# Fitting a nanobody to a helix-hairpin-helix protein

The surface this nanobody covers is a patch of short helices and connecting loops, where acidic and basic side chains mix with alanines, prolines and a tryptophan. It belongs to a helix-hairpin-helix motif protein from Burkholderiales, and the sequence shown may be just one domain of that protein.

Target: MKTALLRAMLAGGLLALAATAHAATEVNTATQSELESIHGLGVTRVEQILAEREHNGPYTDAADLAWRIPGLGRKSVRQLQENGLSINGQTAAPSPGN

Starting nanobody: EVQLVESGGGLVQPGGSLRLSCAASGGDTNLDNVGWFRQAPGKEREFVAAILESLDDTAYADSVKGRFTISADNSKNTAYLQMNSLKPEDTAVYYCAKRRALFKIDWGQGTLVTVSS

Predicted complex (target, then binder):
């Protein structure tokens, strides 16, 4: 008589959003080792990014990063964002619009 | 080092257009690494638009996409920023800049754009 169990809640309706979002690595606050963990960033590029950040201040968006770091283009930075880099909170953007 | 001179700023009503020019002289006048930045009173300088490594590889801040167009004319050593559909929030001093190498950015002196009725 005393089995007032609420098993109707197990329908899993609550766990659908437990998706594991990998935390993006923010270029403006990341350490060297955190940036080196991004696929497509080698030690030399990471040193350039950190030094440029120190000399000329934080990056405002992907185009700012691409312009300030020699050898990075818009496509390369977008790929870094797809690999987990964020730039001022911006991650991989929907692309076709330019 | 290169000298950069901006021009074309002024007072314009909302919805209006202006074309800024950035004339490069002296040093390396290559226009494949030119950028436009702006600084409103009391705010940090922010990126607006740039040519990235080639004249057909351009990028824009989200706030100006579809309204502003960066271009360059190598025969005149001049880069341009065409600004359409201007809004009061576009009011700022606009600077052009050239990146010569890592850490080496040459800045112009700026040109004031005021968007106000």
């Amino acid at each position: 008589m005393k089995t007032a169990l609420l098993r109707a809640m197990l329908a899993g309706g609550l766990l659908a959003l437990a998706a594991t979002a990998h935390a993006a690595t923010e270029v403006n606050t990341a350490t060297q080792s955190e940036l080196e963990s991004i696929h497509g960033l080698g030690v030399t590029r990471v040193e350039q990014i950190l030094a440029e950040r120190e000399h000329n201040g934080p990056y405002t968006d992907a185009a700012d990063l691409a312009w300030r770091i020699p050898g990075l283009g818009r496509k390369s930075v977008r790929q870094l964002q797809e690999n987990g880099l964020s730039i001022n909170g911006q991650t991989a953007a929907p692309s076709p619009g330019n | 080092e290169v000298q950069l001179v901006e021009s074309g700023g002024g007072l314009v009503q909302p919805g209006g257009s202006l074309r800024l020019s950035c004339a490069a002289s002296g040093g390396d006048t290559n226009l494949d690494n030119v950028g436009w930045f702006r600084q409103a009173p009391g705010k940090e300088r922010e990126f607006v638009a740039a040519i990235l490594e080639s004249l057909d590889d351009t990028a824009y801040a989200d706030s100006v996409k579809g309204r502003f167009t960066i271009s360059a004319d190598n025969s005149k050593n001049t880069a341009y920023l065409q600004m359409n559909s201007l809004k009061p929030e576009d009011t700022a001093v606009y600077y052009c800049a050239k990146r010569r190498a890592l850490f080496k950015i040459d800045w112009g002196q700026g040109t004031l754009v005021t968007v106000s009725s």

All structures and binding effects here are computed, and none is measured. Residues are numbered sequentially along each chain, with no antibody numbering scheme. Replacements are always in the nanobody, and target residues are labelled as such. Each step is made from the best design so far and compared with it. The starting design has no reliable position on the target.

## Across the three binding loops

Step 1 changes N to S at position 30 in CDR1 and K to P at position 104 in CDR3. Neither old residue has a known contact. The result is a predicted loss, so the pair is dropped. The nanobody remains unplaced, leaving no contacts to explain why.

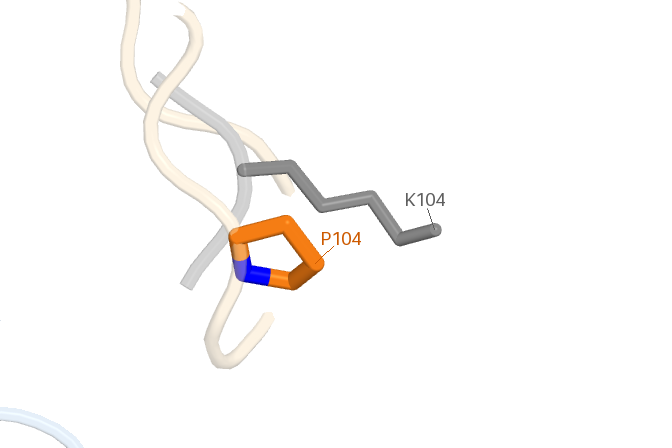
K to P at position 104, with no target residue close enough to draw; close-ups show old side chains in gray, new ones in orange and target residues in blue. The close-ups each come from a single predicted structure, whose polar contacts are dashed; some don't hold up in repeat predictions, and the text doesn't count them.

Step 2 tries N to V at position 33 in CDR1 and L to S at position 52 in CDR2, both without assignable partners. This design ranks worse and is set aside. Its placement is uncertain, though giving up leucine's hydrophobic surface could be part of the cost.

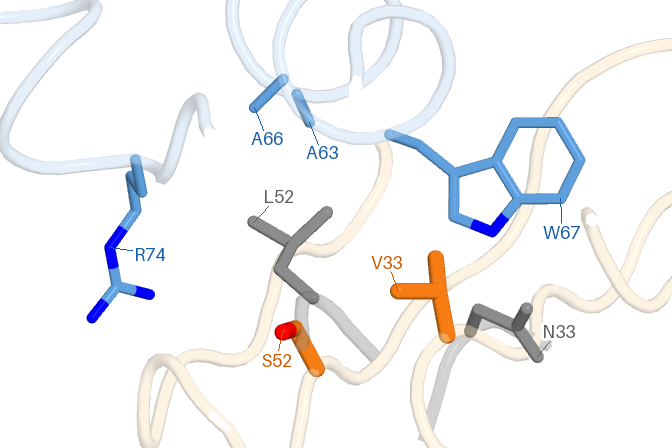
L to S at position 52 and N to V at position 33, with target A63, A66, W67 and R74.

Step 3 makes T to Q at position 58 in CDR2 and L to T at position 102 in CDR3. What the old residues touch is unknown. Predicted binding is essentially unchanged, and the starting design stays. Neither polar newcomer settles the complex.

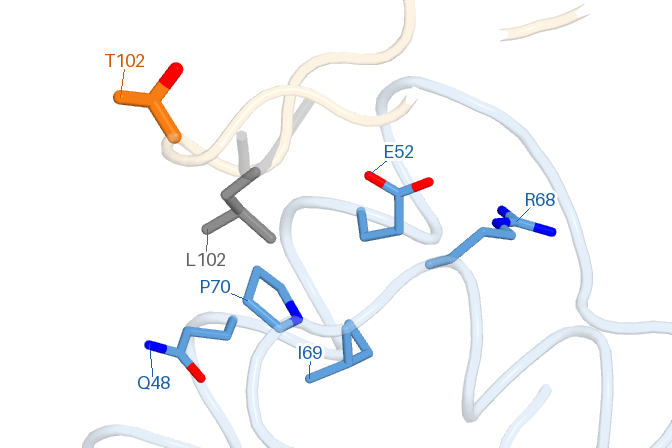
L to T at position 102, with target Q48, E52, R68, I69 and P70.

Step 4 pairs E to I at position 53 in CDR2 with L to P at position 102, again with no contacts to go on. The pair is predicted to weaken binding and is discarded. No dependable interface appears, and either the lost charge or proline's backbone restriction might be responsible.

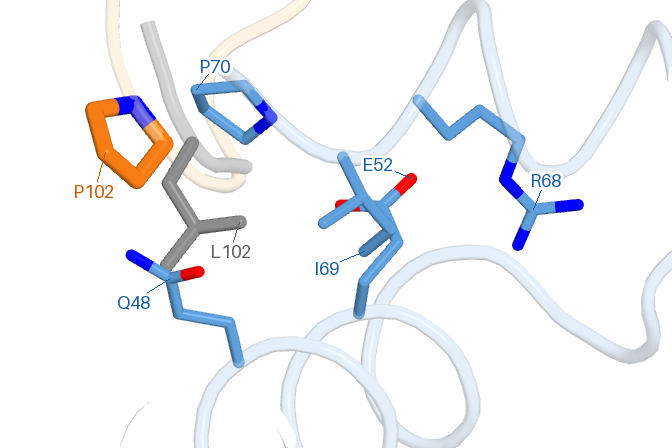
L to P at position 102, with target Q48, E52, R68, I69 and P70.

## CDR2 and its neighbours

Step 5 brings V to I at position 34 in CDR1 and D to E at position 57 in CDR2, neither with an established partner. The design ranks about level and is not kept. Each side chain grows by a carbon while keeping its character, perhaps too little to matter in a complex that stays unresolved.

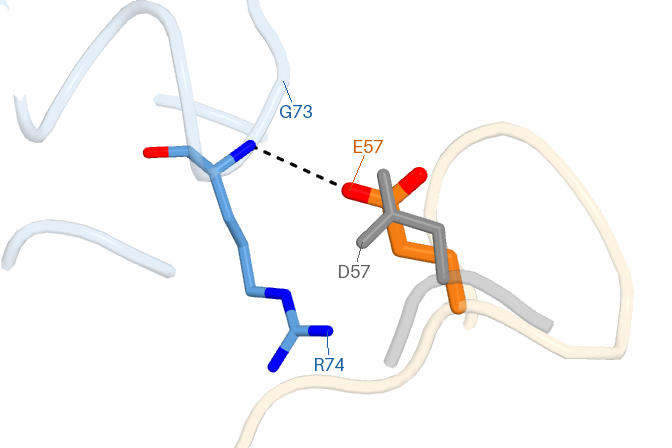
D to E at position 57, with target G73 and R74.

Step 6 changes L to P at position 52 and I to F at position 105 in CDR3. The old contacts cannot be read. Predicted binding is reduced, so neither is kept. The new model is also uncertain, but like serine, proline offers less hydrophobic reach at 52.

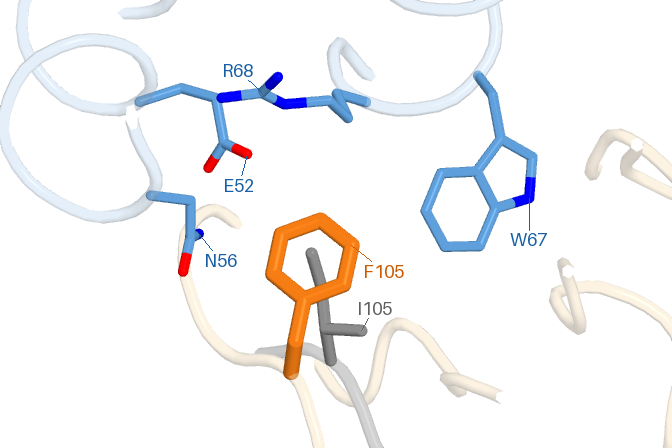
I to F at position 105, with target E52, N56, W67 and R68.

Step 7 tries D to M at position 57 and L to F at position 102, both lacking defined contacts. It gives a predicted loss and is dropped, with the nanobody still unplaced. Glutamate's neutral showing at 57 hints that the negative charge matters, though the bulkier ring at 102 could equally be the cause.

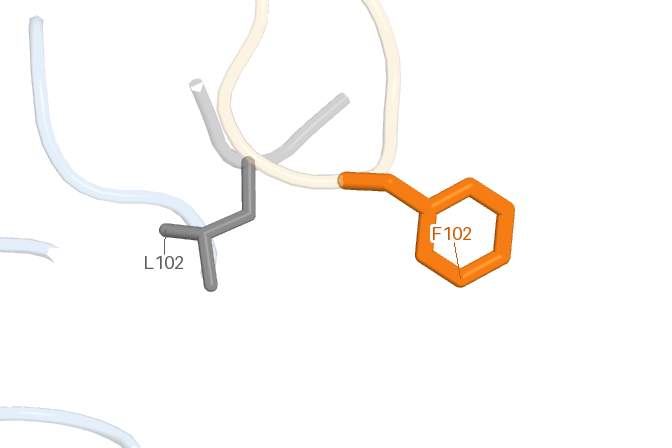
L to F at position 102, with the old binder laid onto the new pose and no target residue close enough to draw.

Step 8 makes T to Y at position 58 and F to L at position 103 in CDR3, where the old residues have no identifiable partners. Predicted binding holds about steady, and the starting design remains. Yet contacts can now be read: Y58 grazes target R74, while L103 rests against target A51, E52 and H55 and makes a backbone hydrogen bond to that E52. A clearer placement need not bring a predicted gain.

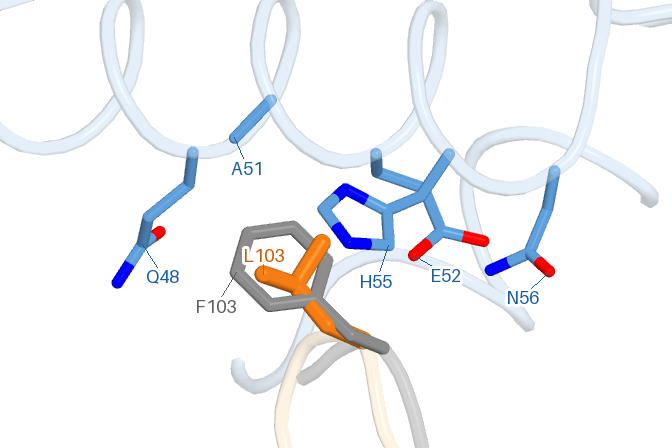
F to L at position 103, with target Q48, A51, E52, H55 and N56.

Step 9 combines G to D at position 35 in CDR1 with T to V at position 58. Neither has a known contact beforehand. The combination ranks worse and is left behind, without a trustworthy placement. Since 58 accepts glutamine and tyrosine in other pairs, the added charge and bulk at 35 are the likelier suspects.

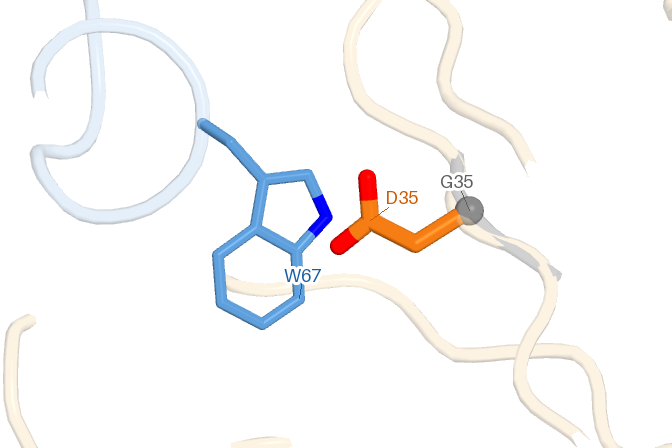
G to D at position 35, with target W67 and the old binder laid onto the new pose.

## Along CDR3 and the base of CDR1

Step 10 changes R to Y at position 99 and A to V at position 101, both in CDR3 and without assigned partners. This is predicted to weaken binding, and both are dropped. A flexible positive side chain becomes a ring and its neighbour grows, but the uncertain model cannot separate the effects.

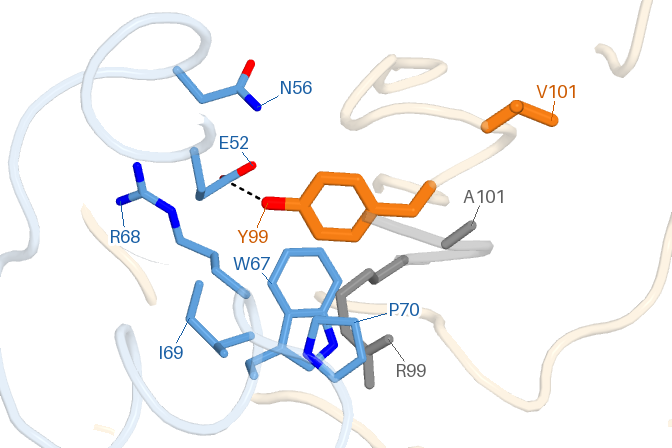
R to Y at position 99 and A to V at position 101, with target E52, N56, W67, R68, I69 and P70.

Step 11 tries N to D at position 33 and G to S at position 35, whose contacts are undetermined. A predicted loss follows, and the pair is discarded. The complex remains ill-defined; one reading is that 35 has no room for even a small side chain.

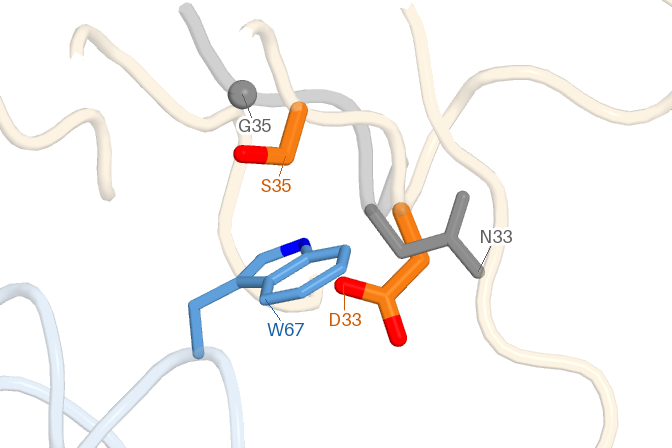
N to D at position 33 and G to S at position 35, with target W67.

Step 12 makes I to V at position 51 in CDR2 and R to S at position 99, with no prior contacts to consult. Predicted binding is reduced, so the starting design stays. No firm interface emerges. Both side chains shrink, and serine may lack the reach that arginine provides.

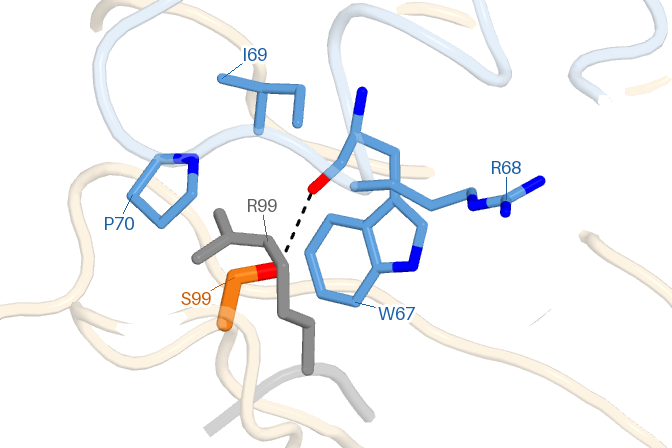
R to S at position 99, with target W67, R68, I69 and P70.

Step 13 pairs E to V at position 53 with R to H at position 99, neither reliably placed on the target. The design ranks worse, stays unplaced and is not kept. Tyrosine, serine and histidine at 99 all accompany predicted losses, suggesting that arginine's length or charge matters, although each comes with another replacement.

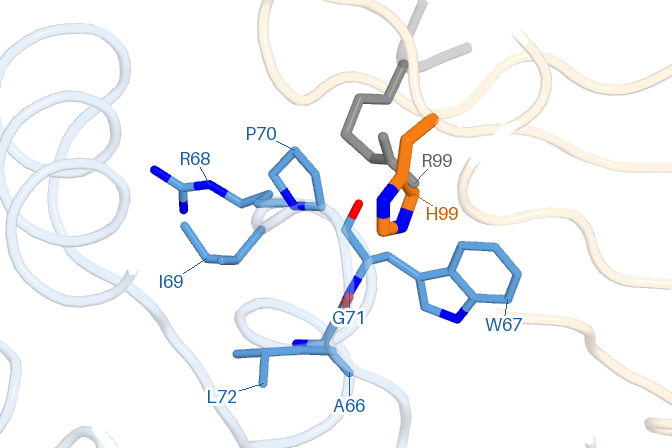
R to H at position 99, with target A66, W67, R68, I69, P70, G71 and L72.

Step 14 brings N to M at position 33 and I to L at position 105. Their original partners are unknown. The outcome is a predicted loss, and both are dropped. Contacts offer no explanation, though leucine, like phenylalanine before it, lacks isoleucine's branching close to the backbone.

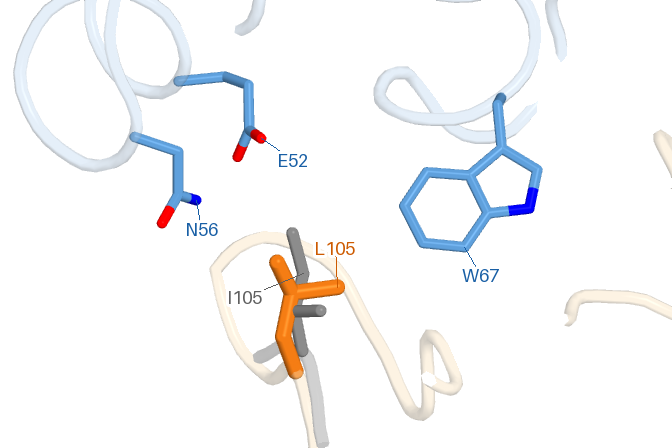
I to L at position 105, with target E52, N56 and W67.

Step 15 changes A to L at position 59 in CDR2 and L to V at position 102, both without readable contacts. Predicted binding is about the same, and nothing is carried forward. The placement is still doubtful. Valine and threonine have similar shapes, which may be why both seem tolerated at 102.

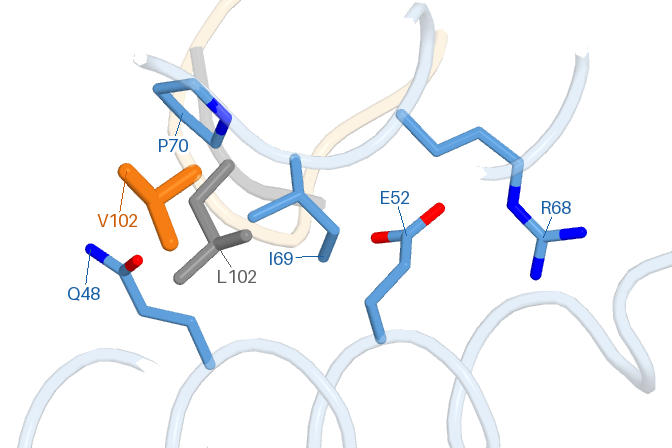
L to V at position 102, with target Q48, E52, R68, I69 and P70.

## The loops and the strands beneath them

Step 16 tries L to F at position 52 and F to G at position 103, neither with an established contact. The result is a large predicted gain, and this becomes the best design so far.

F52 now lies against target A63, A66, W67 and R74, while G103 only brushes target E52, R68 and P70. A broad aromatic ring plausibly suits this mix of methyl groups, tryptophan and arginine stem better than leucine, serine or proline. Glycine may also clear space or let CDR3 bend. The replacements arrive together, so neither can take sole credit.

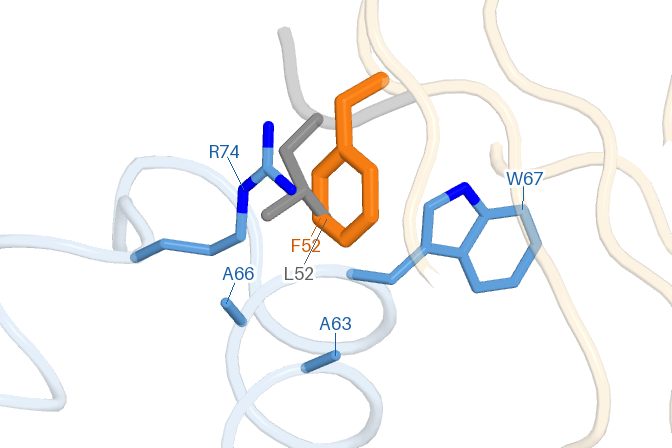
L to F at position 52, with target A63, A66, W67 and R74.

Step 17 makes D to N at position 32 in CDR1 and K to P at position 104. Neither old residue touches the target consistently. Predicted binding is improved, and both join the best design so far.

The new residues make no lasting contact either, and F52 loses its contact with target A63, so contacts do not explain the predicted gain. Proline might stiffen CDR3 beside the new glycine, or removing the charges might help. The same proline accompanies a predicted loss in step 1, with a different partner and background.

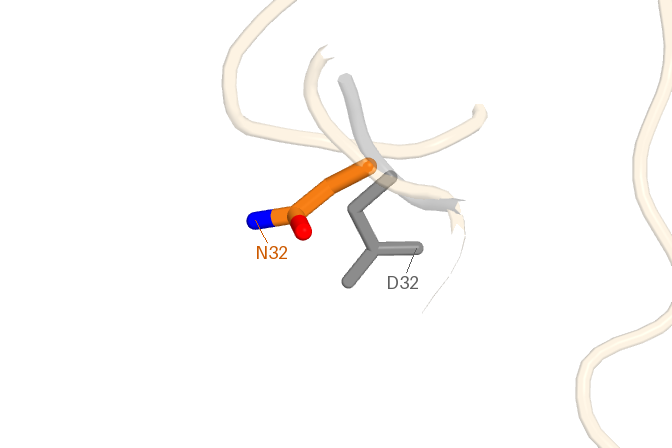
D to N at position 32, with no target residue close enough to draw.

Step 18 changes G to H at position 35 and I to R at position 51. G35 lightly touches target W67, and I51 makes a backbone hydrogen bond to it. The design ranks far worse and is discarded. The nanobody no longer has a dependable placement. Histidine may crowd the tryptophan, consistent with the aspartate and serine results at 35, while arginine may disturb the strand that makes the hydrogen bond.

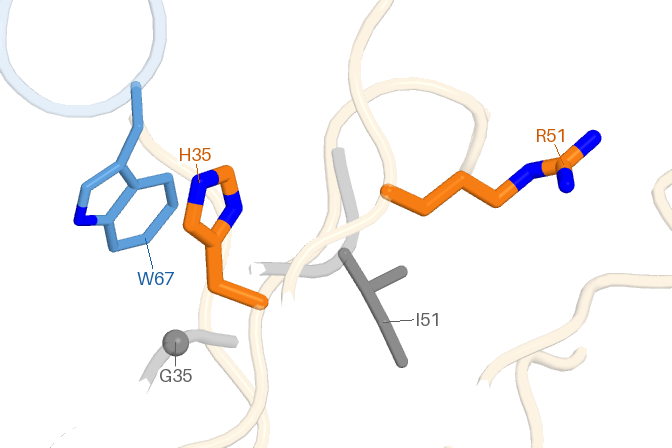
G to H at position 35 and I to R at position 51, with target W67.

## What the target wants

The best design overall comes from step 17 and carries N32, F52, G103 and P104. It ranks far better than the start, and its predicted interface is confident.

Final nanobody: EVQLVESGGGLVQPGGSLRLSCAASGGDTNLNNVGWFRQAPGKEREFVAAIFESLDDTAYADSVKGRFTISADNSKNTAYLQMNSLKPEDTAVYYCAKRRALGPIDWGQGTLVTVSS

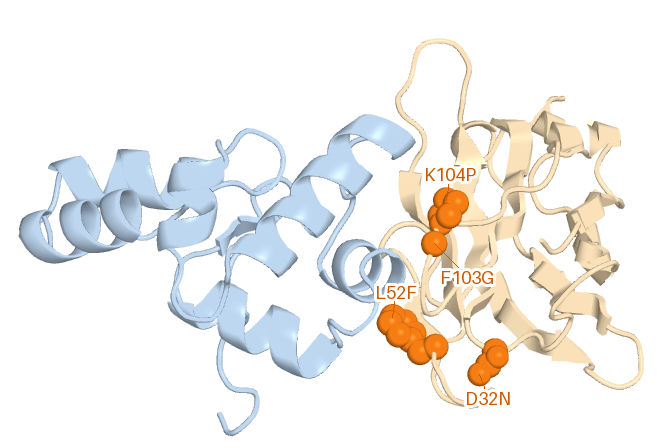
The whole final complex, with the target in pale blue, the binder in pale orange and side chains that differ from the start as orange spheres.

The predictions favor a largely hydrophobic cradle for target W67, formed by the nanobody's F37, A50, F52, A97, R99 and I105, with a backbone hydrogen bond from I51. The long R99 also hydrogen-bonds to the backbone of target W67 and lies against target P70. F37 and I105 extend the packing to target R68.

Around target R74, the model favors an aromatic ring at 52 and an acid at 57, where D57 forms a salt bridge. The nanobody's T58 adds a backbone hydrogen bond and A59 adds packing.

The framework contributes too, though no step tests it. F47 covers target T60, A63 and D64 and makes a backbone hydrogen bond to that T60. E44 rests on target P58, and W107 both packs against and hydrogen-bonds to target N56.

The predictions favor keeping F52 with G103, and N32 with P104. They argue against any of the side chains tried at 35, serine or proline at 52, and the replacements tried for N33, I51, E53, R99 and I105. Every step changes a pair, and most lack a reliable structure, so these preferences remain inferences.